The binder covered a surface of the target made of a helical stretch near the C-terminus, the tail that follows it, and a loop near the N-terminus. The target was the Pathogenicity locus protein from Methanomassiliicoccales, or possibly one domain of it, and the binder was an antibody Fv. Nothing described here was made or tested, and all structures and binding effects are predictions.

Target sequence: MGEQEEVVAELMKLPSVSEKCCIGMYLLGIRSIDDLKGKEPDDLYAALQQRKDFYAEPCMHKMLKIAVGMAEKGIVRK

Starting design: VH: QVQLVQSGAEVKKPGSSVKVSCKASGGAPNTYLNSWVRQAPGQGLEWMGGILPILDFTNYAQKFQGRVTITADESTSTAYMELSSLRSEDTAVYYCARRSLSDLEENFWGQGTLVTVSS VL: DIQMTQSPSSLSASVGDRVTITCRASQSVSNQLNWYQQKPGKAPKLLIYAASSLASGVPSRFSGSGSGTDFTLTISSLQPEDFATYYCQQFDNFPWTFGQGTKVEIK

In silico complex, binder last:
């Protein structure tokens, strides 16, 4: 099992965040839910938009806001 | 255990607005997504939008963007949906629904509010 | 927006029959799918959450399966109280979306 698959599985514990969005976060260097704390969702989305190897869906902007917020509040899926 | 009680039926004229309330008994954690779903007569369920108060997050289905406003008052455990510029095709039963994003089994619905738009 | 397509739109079956309803998403929603039952004049009731988990108080004749794009709700032995309309709903991506519904009628 590769590092990307393990990290994506961990990130998917965040509520209302798609697998594609979690892959995007991994590509940006996010390796844990804790890594999201203090990040700016607008900056994360802009970084995804700059990538040529990833399609940043418009809905992912909202997902990144939720992901950062939930990480900071410690809210994960049961 | 959680009961969602909605405001009563309304009859509205085209071009006006309606604001439906949804009060939770037994607590209304700001960690629930508060959604509004409507159902026109004989039709299916249509998600309109929702609010997650802990993050000050709202999202609206594109069809309703610009006409719908969803708000929450945490002190009274009440969510609101306001739909403006009403048309006859907005005649529907409007449901509030609350669900936990972390405990996926927690899913509660109000009794529905009939809004009739007629000339 | 993720389109959810249910099949069939309606069906008639006898008490005791096995009933199968399918739901297809226009893109993967992983396991983030609910099934609801709605009887005339009532709010929807959660039956299955997270594709396959049975909600509390729901009879064990109801089951859900699938992940990704293809999902199935099964009623193993249809009872008279099961006539209703059934909806799938994804919660993977905003806006949340429902399937168009499947009406189950008892012969």
């Amino acid at each position: 099992m590769g590092e990307q698959e393990e990290v994506v599985a961990e990130l998917m514990k965040l509520p209302s965040v798609s697998e594609k969005c979690c892959i995007g976060m991994y590509l940006l260097g996010i390796r844990s839910i804790d890594d999201l704390k203090g990040k700016e969702p607008d900056d994360l989305y802009a970084a995804l938009q700059q990538r040529k190897d990833f399609y940043a869906e418009p809905c992912m902007h909202k997902m990144l806001k939720i992901a950062v917020g939930m990480a900071e509040k410690g809210i994960v899926r049961k | 255990q959680v009961q969602l009680v909605q405001s009563g039926a309304e009859v509205k004229k085209p071009g006006s607005s309606v604001k439906v309330s949804c009060k939770a008994s037994g607590g209304a954690p700001n960690t629930y997504l508060n959604s509004w779903v409507r159902q026109a007569p004989g039709q299916g369920l249509e998600w309109m939008g929702g609010i997650l108060p802990i993050l000050d997050f709202t999202n609206y289905a594109q069809k309703f963007q610009g006409r719908v406003t969803i708000t929450a008052d945490e002190s009274t455990s009440t969510a609101y949906m306001e739909l403006s510029s009403l048309r006859s095709e907005d005649t529907a039963v409007y449901y509030c629904a609350r669900r936990s994003l972390s405990d996926l089994e927690e899913n509660f619905w109000g009794q529905g509010t009939l809004v009739t738009v007629s000339s | 927006d993720i389109q959810m397509t249910q099949s069939p739109s309606s069906l008639s079956a006898s008490v005791g029959d096995r009933v199968t309803i399918t739901c297809r998403a226009s893109q993967s929603v992983s396991n983030q799918l609910n099934w609801y039952q709605q009887k005339p004049g009532k709010a929807p009731k959660l039956l299955i959450y997270a594709a396959s988990s049975l909600a509390s108080g729901v009879p064990s004749r109801f089951s859900g399966s699938g992940s990704g794009t293809d999902f199935t709700l099964t009623i193993s032995s249809l009872q008279p109280e099961d006539f209703a309309t059934y909806y799938c709903q994804q919660f993977d991506n905003f806006p949340w979306t429902f399937g168009q519904g499947t009406k189950v009628e008892i012969k």

Binder residues carry the prefix H: for the heavy chain or L: for the light chain, numbered sequentially along each. Residues without a prefix are the target's.

Round 1 combined H:F57Y, L:S30G and L:N93S. H:F57 in CDR-H2 had rested on K62 and I66, L:S30 in CDR-L1 had grazed M12, and L:N93 in CDR-L3 had lain against C59 and M63. The thing to know about this set is that it weakened the predicted interaction. No reliable pose emerged, and the loss could not be assigned to one mutation.

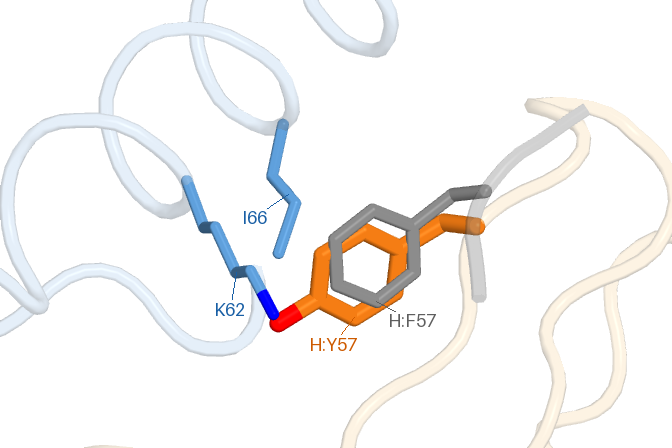
H:F57Y beside K62 and I66, with the old side chain in gray, the new one in orange and target residues in blue. In every panel, a dashed line is a polar contact in that particular model; the description keeps to bonds found in a majority of the models.

Round 2 paired H:L101I with L:D92K. H:L101 in CDR-H3 had touched P15, and L:D92 in CDR-L3 had touched S18. The pair likely made a much looser binder than the starting design. Its placement was uncertain, so neither the changed shape nor the reversed charge could be tied to a contact.

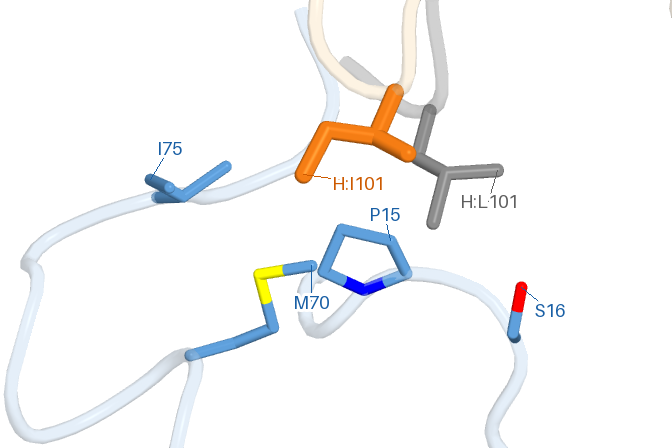
H:L101I near P15, S16, M70 and I75, with the variant laid onto the earlier pose.

Round 3 took H:L101I alone, again replacing the leucine on P15. This variant was predicted to associate less readily than the starting design, and it had no dependable pose. Isoleucine branches closer to the backbone than leucine, which may have spoiled the fit. The steeper fall in round 2 suggested that L:D92K had added a cost of its own.

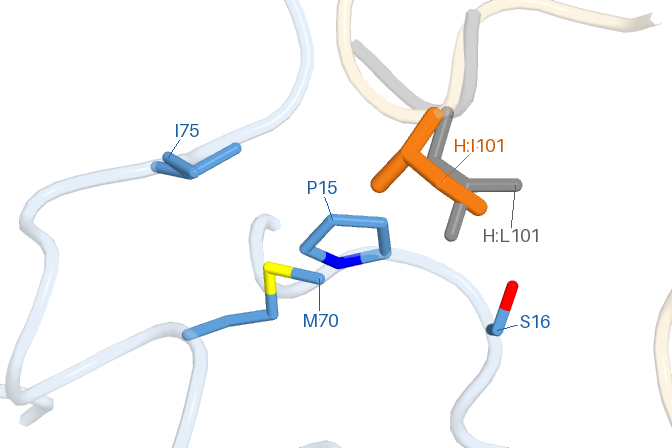
H:L101I among P15, S16, M70 and I75.

Round 4 introduced H:N59K, H:S102W and L:Q32D. H:N59 in CDR-H2 had touched K62, H:S102 in CDR-H3 had shared a backbone hydrogen bond with K78, and L:Q32 in CDR-L1 had lain against R77 and hydrogen-bonded to it. Together they greatly weakened the modelled interaction, leaving the pose unresolved. A lysine beside K62 or a bulky ring beside the tail could each have contributed.

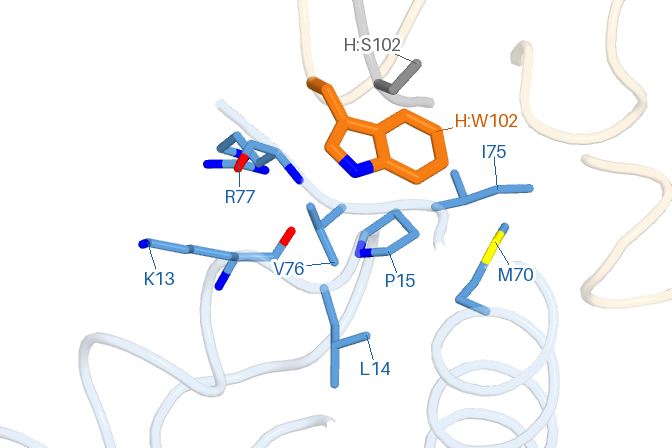
H:S102W with P15, M70, I75, V76 and R77 among the surrounding target residues.

Round 5 tried H:L55F in CDR-H2, where the leucine had sat on I66, G69 and M70. It likely made the binder far looser. No trustworthy pose was found, but the shallow spot that a glycine leaves on a helix may have suited leucine better than a larger, rigid ring.

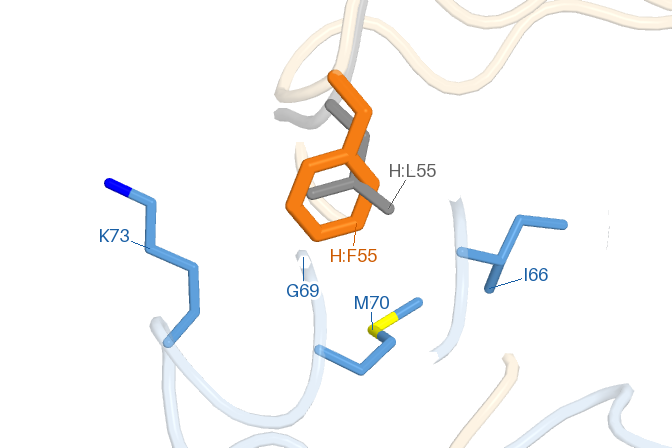
H:L55F facing I66, G69, M70 and K73.

Round 6 brought together H:F57Y, H:L101I and L:S30R, replacing the residues on K62 and I66, on P15, and at the edge of M12, respectively. The variant was predicted to associate much less readily, again without a settled pose. The drop exceeded that of H:L101I alone, so one or both of the others probably added to it. The starting design remained the current lead.

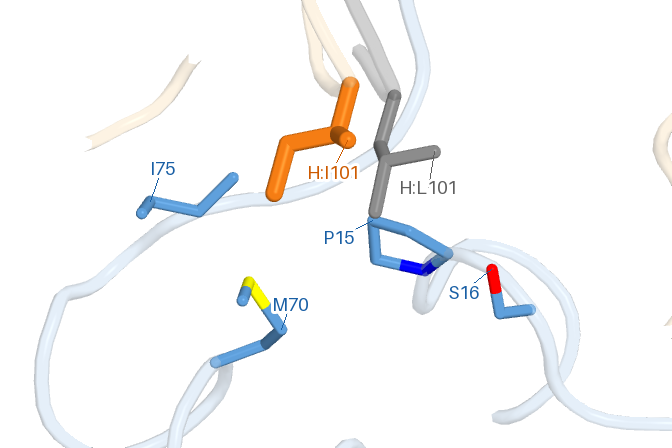
H:L101I, one of this round's mutations, near P15, S16, M70 and I75.

Round 7 made L:D92Q, at the aspartate that had touched S18. This mutation strengthened the predicted interaction, and the variant became the current lead. The glutamine kept the S18 contact, while H:S102 gained a hydrogen bond to the V76 backbone and L:N93 lost touch with C59. With acidic E19 nearby, shedding a negative charge may have helped, although round 2 gave no support for going on to a positive one.

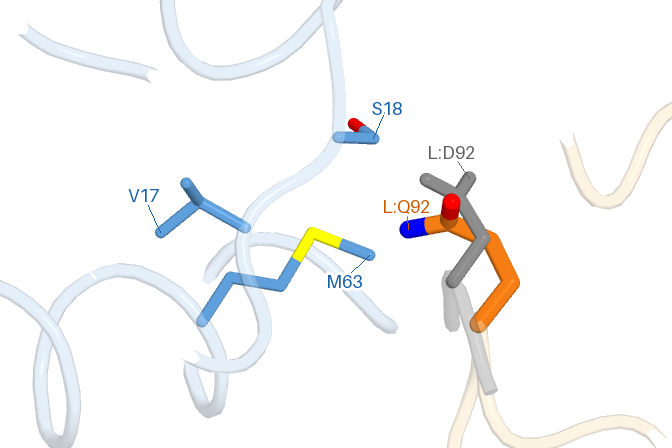
L:D92Q beside V17, S18 and M63.

Round 8 combined H:F57I, H:S102E and L:N93S. H:F57 had covered K62 and I66, H:S102 had hydrogen-bonded to the backbones of V76 and K78, and L:N93 had only brushed C59 and M63. The set likely made a tighter binder than the current lead, and all three were carried forward.

H:I57 retained both contacts, and L:S93 grazed S18 and M63. H:E102 gave up the V76 bond but kept the one to K78 and leaned on I75. Although L:F94 left I66, CDR-H2 seemed to settle more closely on the helix: H:L52 reached I66, H:L55 reached K73, and the H:T58 backbone bonded to K62. This round could not divide the credit.

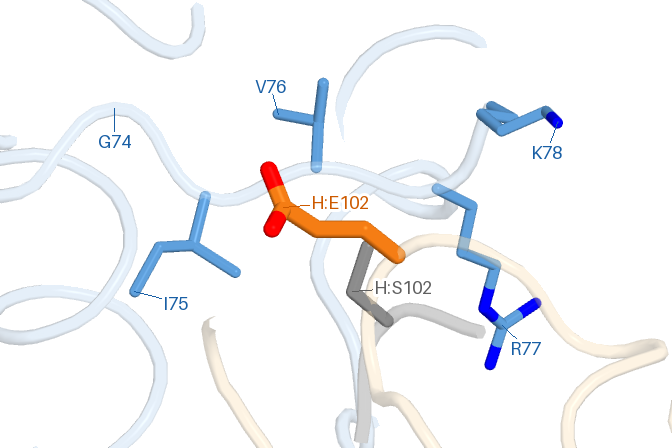
H:S102E alongside the target's tail, from G74 to K78.

Round 9 tested L:Q32W, removing the glutamine that had hydrogen-bonded to R77. The variant was predicted to associate far less readily than the current lead. The tryptophan lay against R77 and bonded to the M12 backbone, and L:F91 also engaged R77. However, L:Q27 lost its hydrogen bond to K20, and L:Q92 left S18 and the E19 backbone for M12. The large ring apparently pulled the light chain away from its polar contacts.

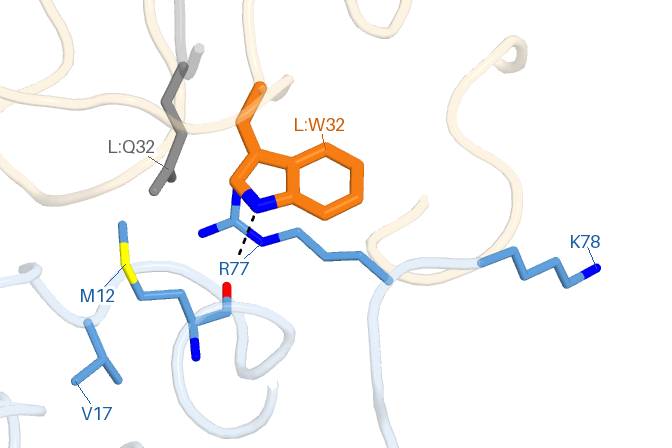
L:Q32W with M12, V17, R77 and K78.

Round 10 made L:F91I in CDR-L3, where the phenylalanine had had only marginal contact with R77. The modelled interaction weakened. L:I91 bonded to R77 through its backbone, but the hydrogen bond from L:Q27 to K20 and the hold of L:Q92 on S18 and E19 were lost again. The phenylalanine may have mattered mainly by supporting the light-chain loops.

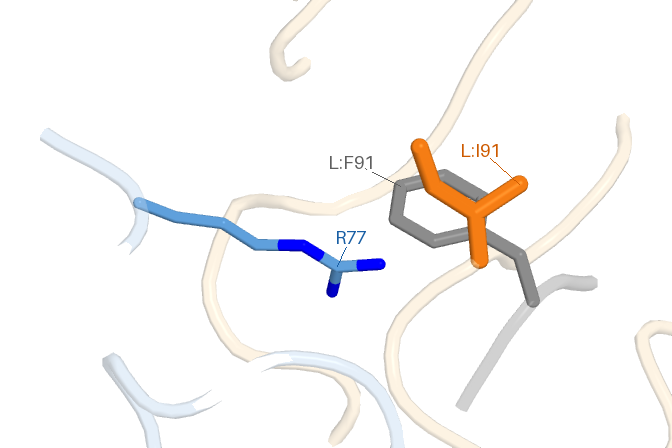
L:F91I next to R77.

Round 11 paired L:Q32W with L:S93L, replacing the hydrogen-bond partner of R77 and a serine that had skimmed S18 and M63. The pair likely made a looser binder than the current lead. L:W32 bonded to the M12 backbone and touched K13 and R77, while L:L93 spread over S16, V17, S18 and M63. Across the interface, H:L52 and H:L55 lost I66, and H:L101 lost P15. The leucine may have softened the tryptophan's penalty, but the new contacts seemed to come at the heavy chain's expense.

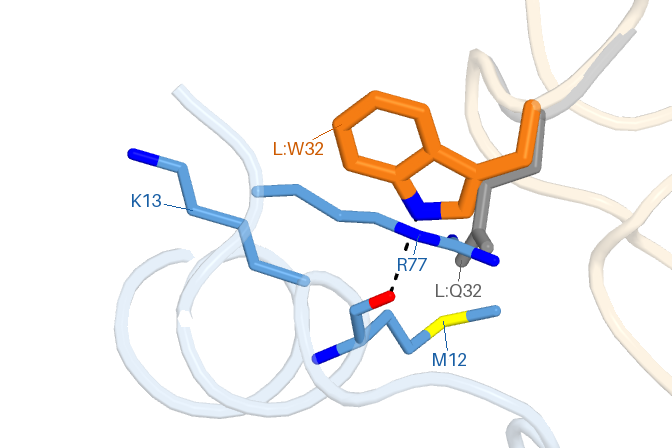
L:Q32W near M12, K13 and R77, with the old binder laid onto the new pose.

Round 12 restored the original serine with H:E102S, where the glutamate had rested on I75 and shared a backbone bond with K78. This variant was predicted to associate much less readily. The backbone bond survived, but the I75 contact went, as did those of H:L52 with I66, H:L55 with K73 and H:L101 with M70. The glutamate side chain therefore mattered in this background, probably by reaching I75 and complementing the basic tail.

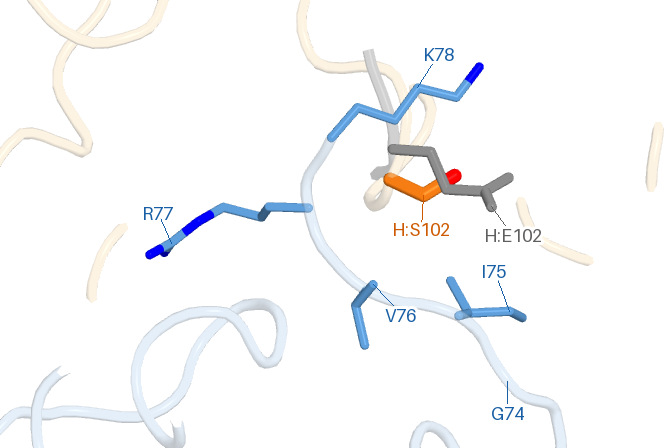
H:E102S beside G74, I75, V76, R77 and K78.

Round 13 combined H:D103Y in CDR-H3 with L:W96Y in CDR-L3. H:D103 had lain against K78 and formed a salt bridge with it, while L:W96 had made no lasting target contact. The pair strengthened the predicted interaction, and the variant became the current lead. H:Y103 still lay against K78, H:E102 took over the salt bridge, and L:Y96 brushed S16. One acid may have been enough for K78, though neither mutation was tried alone.

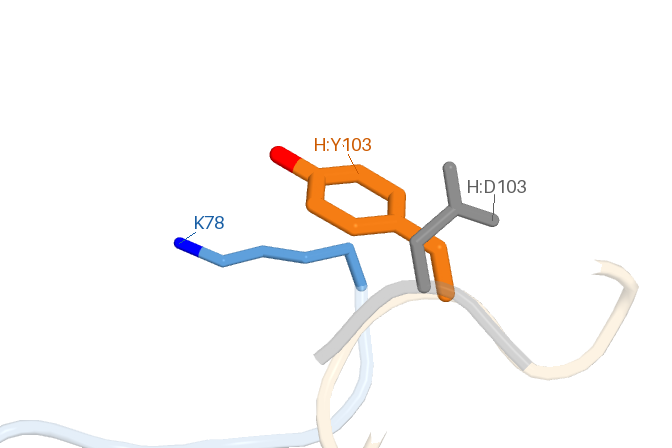
H:D103Y next to K78.

Round 14 made H:T31N in CDR-H1, where the threonine had touched I75. It likely made the binder tighter and was carried forward. The asparagine touched the same residue and nothing else shifted, so the contacts did not explain the gain.

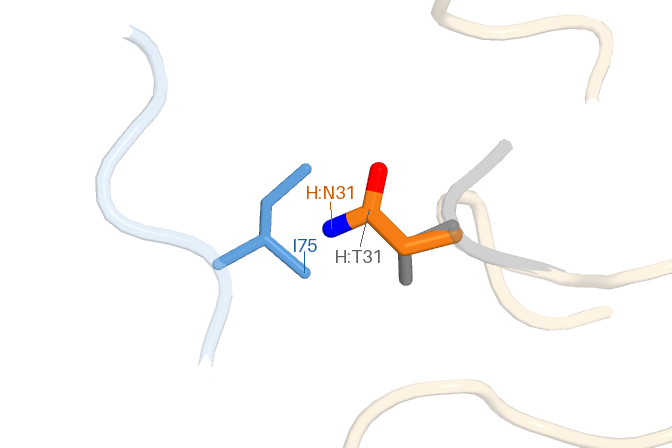
H:T31N next to I75.

Round 15 tried H:L101A, at a leucine that by then spanned P15, M70 and I75. The variant was predicted to associate far less readily than the current lead. Alanine reached only P15, H:I54 lost I75, and the light chain's contacts with S18 and K20 were disturbed. The leucine had probably filled a nonpolar space between the loop, helix and tail that a methyl group could not.

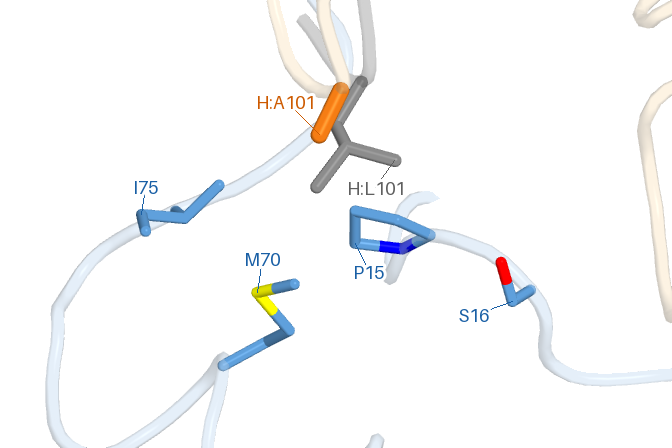
H:L101A among P15, S16, M70 and I75.

Round 16 made H:E102R, replacing a glutamate that had lain along I75 and K78 and kept the backbone bond to K78. The predicted interaction weakened sharply, and no credible pose remained. A positive charge near R77 and K78 was presumably repelled, in keeping with the preference for glutamate over serine.

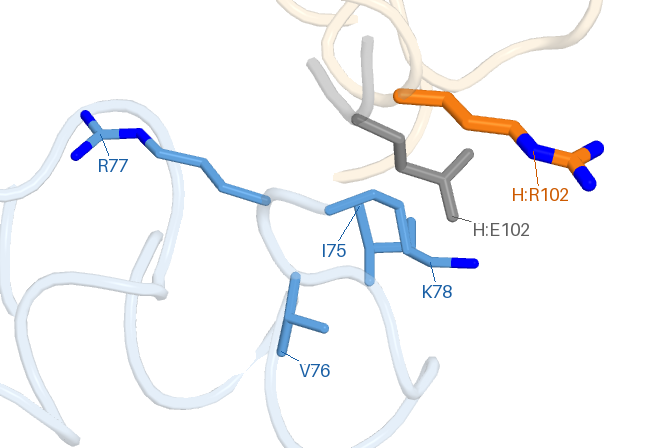
H:E102R by I75, V76, R77 and K78, with the variant laid onto the earlier pose.

Round 17 placed H:L101Y at the leucine bridging P15, M70 and I75. It likely made a much looser binder. The tyrosine touched P15, S16 and M70 but missed I75, and CDR-H2 lost contacts with I66, K73 and I75. Taken with isoleucine and alanine, this suggested a site that selected for leucine's shape as well as its size.

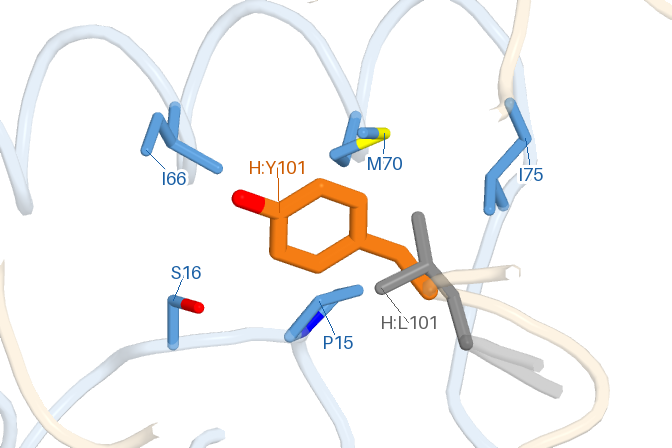
H:L101Y with P15, S16, I66, M70 and I75.

Round 18 paired H:L55E with L:Q32W. H:L55 had covered I66, G69, M70 and K73, and L:Q32 had hydrogen-bonded to R77. The variant was predicted to associate much less readily than the current lead and could not be placed with confidence. Burying a charge on the nonpolar helix face was a plausible cost, but L:Q32W had already been damaging alone.

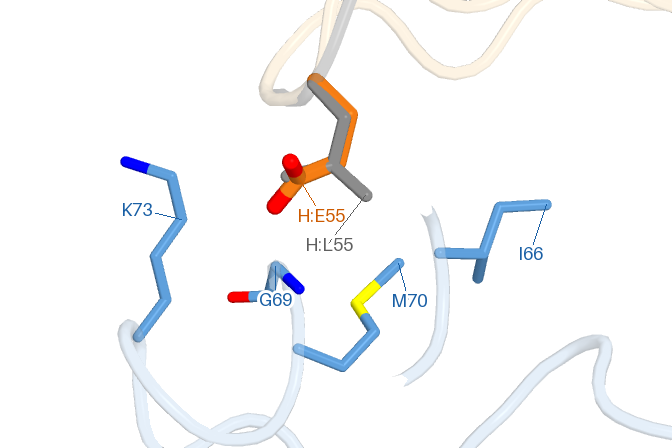
H:L55E facing I66, G69, M70 and K73, with the variant laid onto the earlier pose.

The best design overall was that of round 14, carrying H:T31N, H:F57I, H:S102E, H:D103Y, L:D92Q, L:N93S and L:W96Y. Its interface was modelled with confidence, and it was predicted to bind far better than the starting design.

Final design: VH: QVQLVQSGAEVKKPGSSVKVSCKASGGAPNNYLNSWVRQAPGQGLEWMGGILPILDITNYAQKFQGRVTITADESTSTAYMELSSLRSEDTAVYYCARRSLEYLEENFWGQGTLVTVSS VL: DIQMTQSPSSLSASVGDRVTITCRASQSVSNQLNWYQQKPGKAPKLLIYAASSLASGVPSRFSGSGSGTDFTLTISSLQPEDFATYYCQQFQSFPYTFGQGTKVEIK

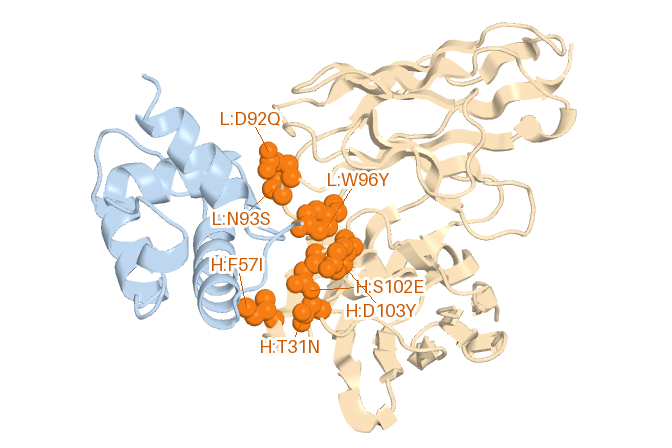
The final complex, with the target in pale blue, the binder in pale orange and side chains that differ from the start as orange spheres.

The predictions favored aliphatic side chains on the target's nonpolar center. H:L101 bridged P15, M70 and I75, while H:L52, H:I54, H:L55 and H:I57 covered the helix from K62 to K73 and reached I75. Along the basic tail they favored glutamate at H:102, with its backbone bonded to K78, and accommodated tyrosine beside it at H:103. On the light chain they favored neutral hydrogen-bonding residues: L:Q32 at R77, L:Q92 at S18 and E19, and the unchanged L:Q27 at K20.

They argued against isoleucine, alanine or tyrosine at H:101, phenylalanine at H:55, serine or arginine at H:102, tryptophan at L:32 and isoleucine at L:91. Above all, they favored keeping both chains seated together, since variants that won new contacts while giving up the helix packing or the light chain's polar bonds were repeatedly predicted to bind less well.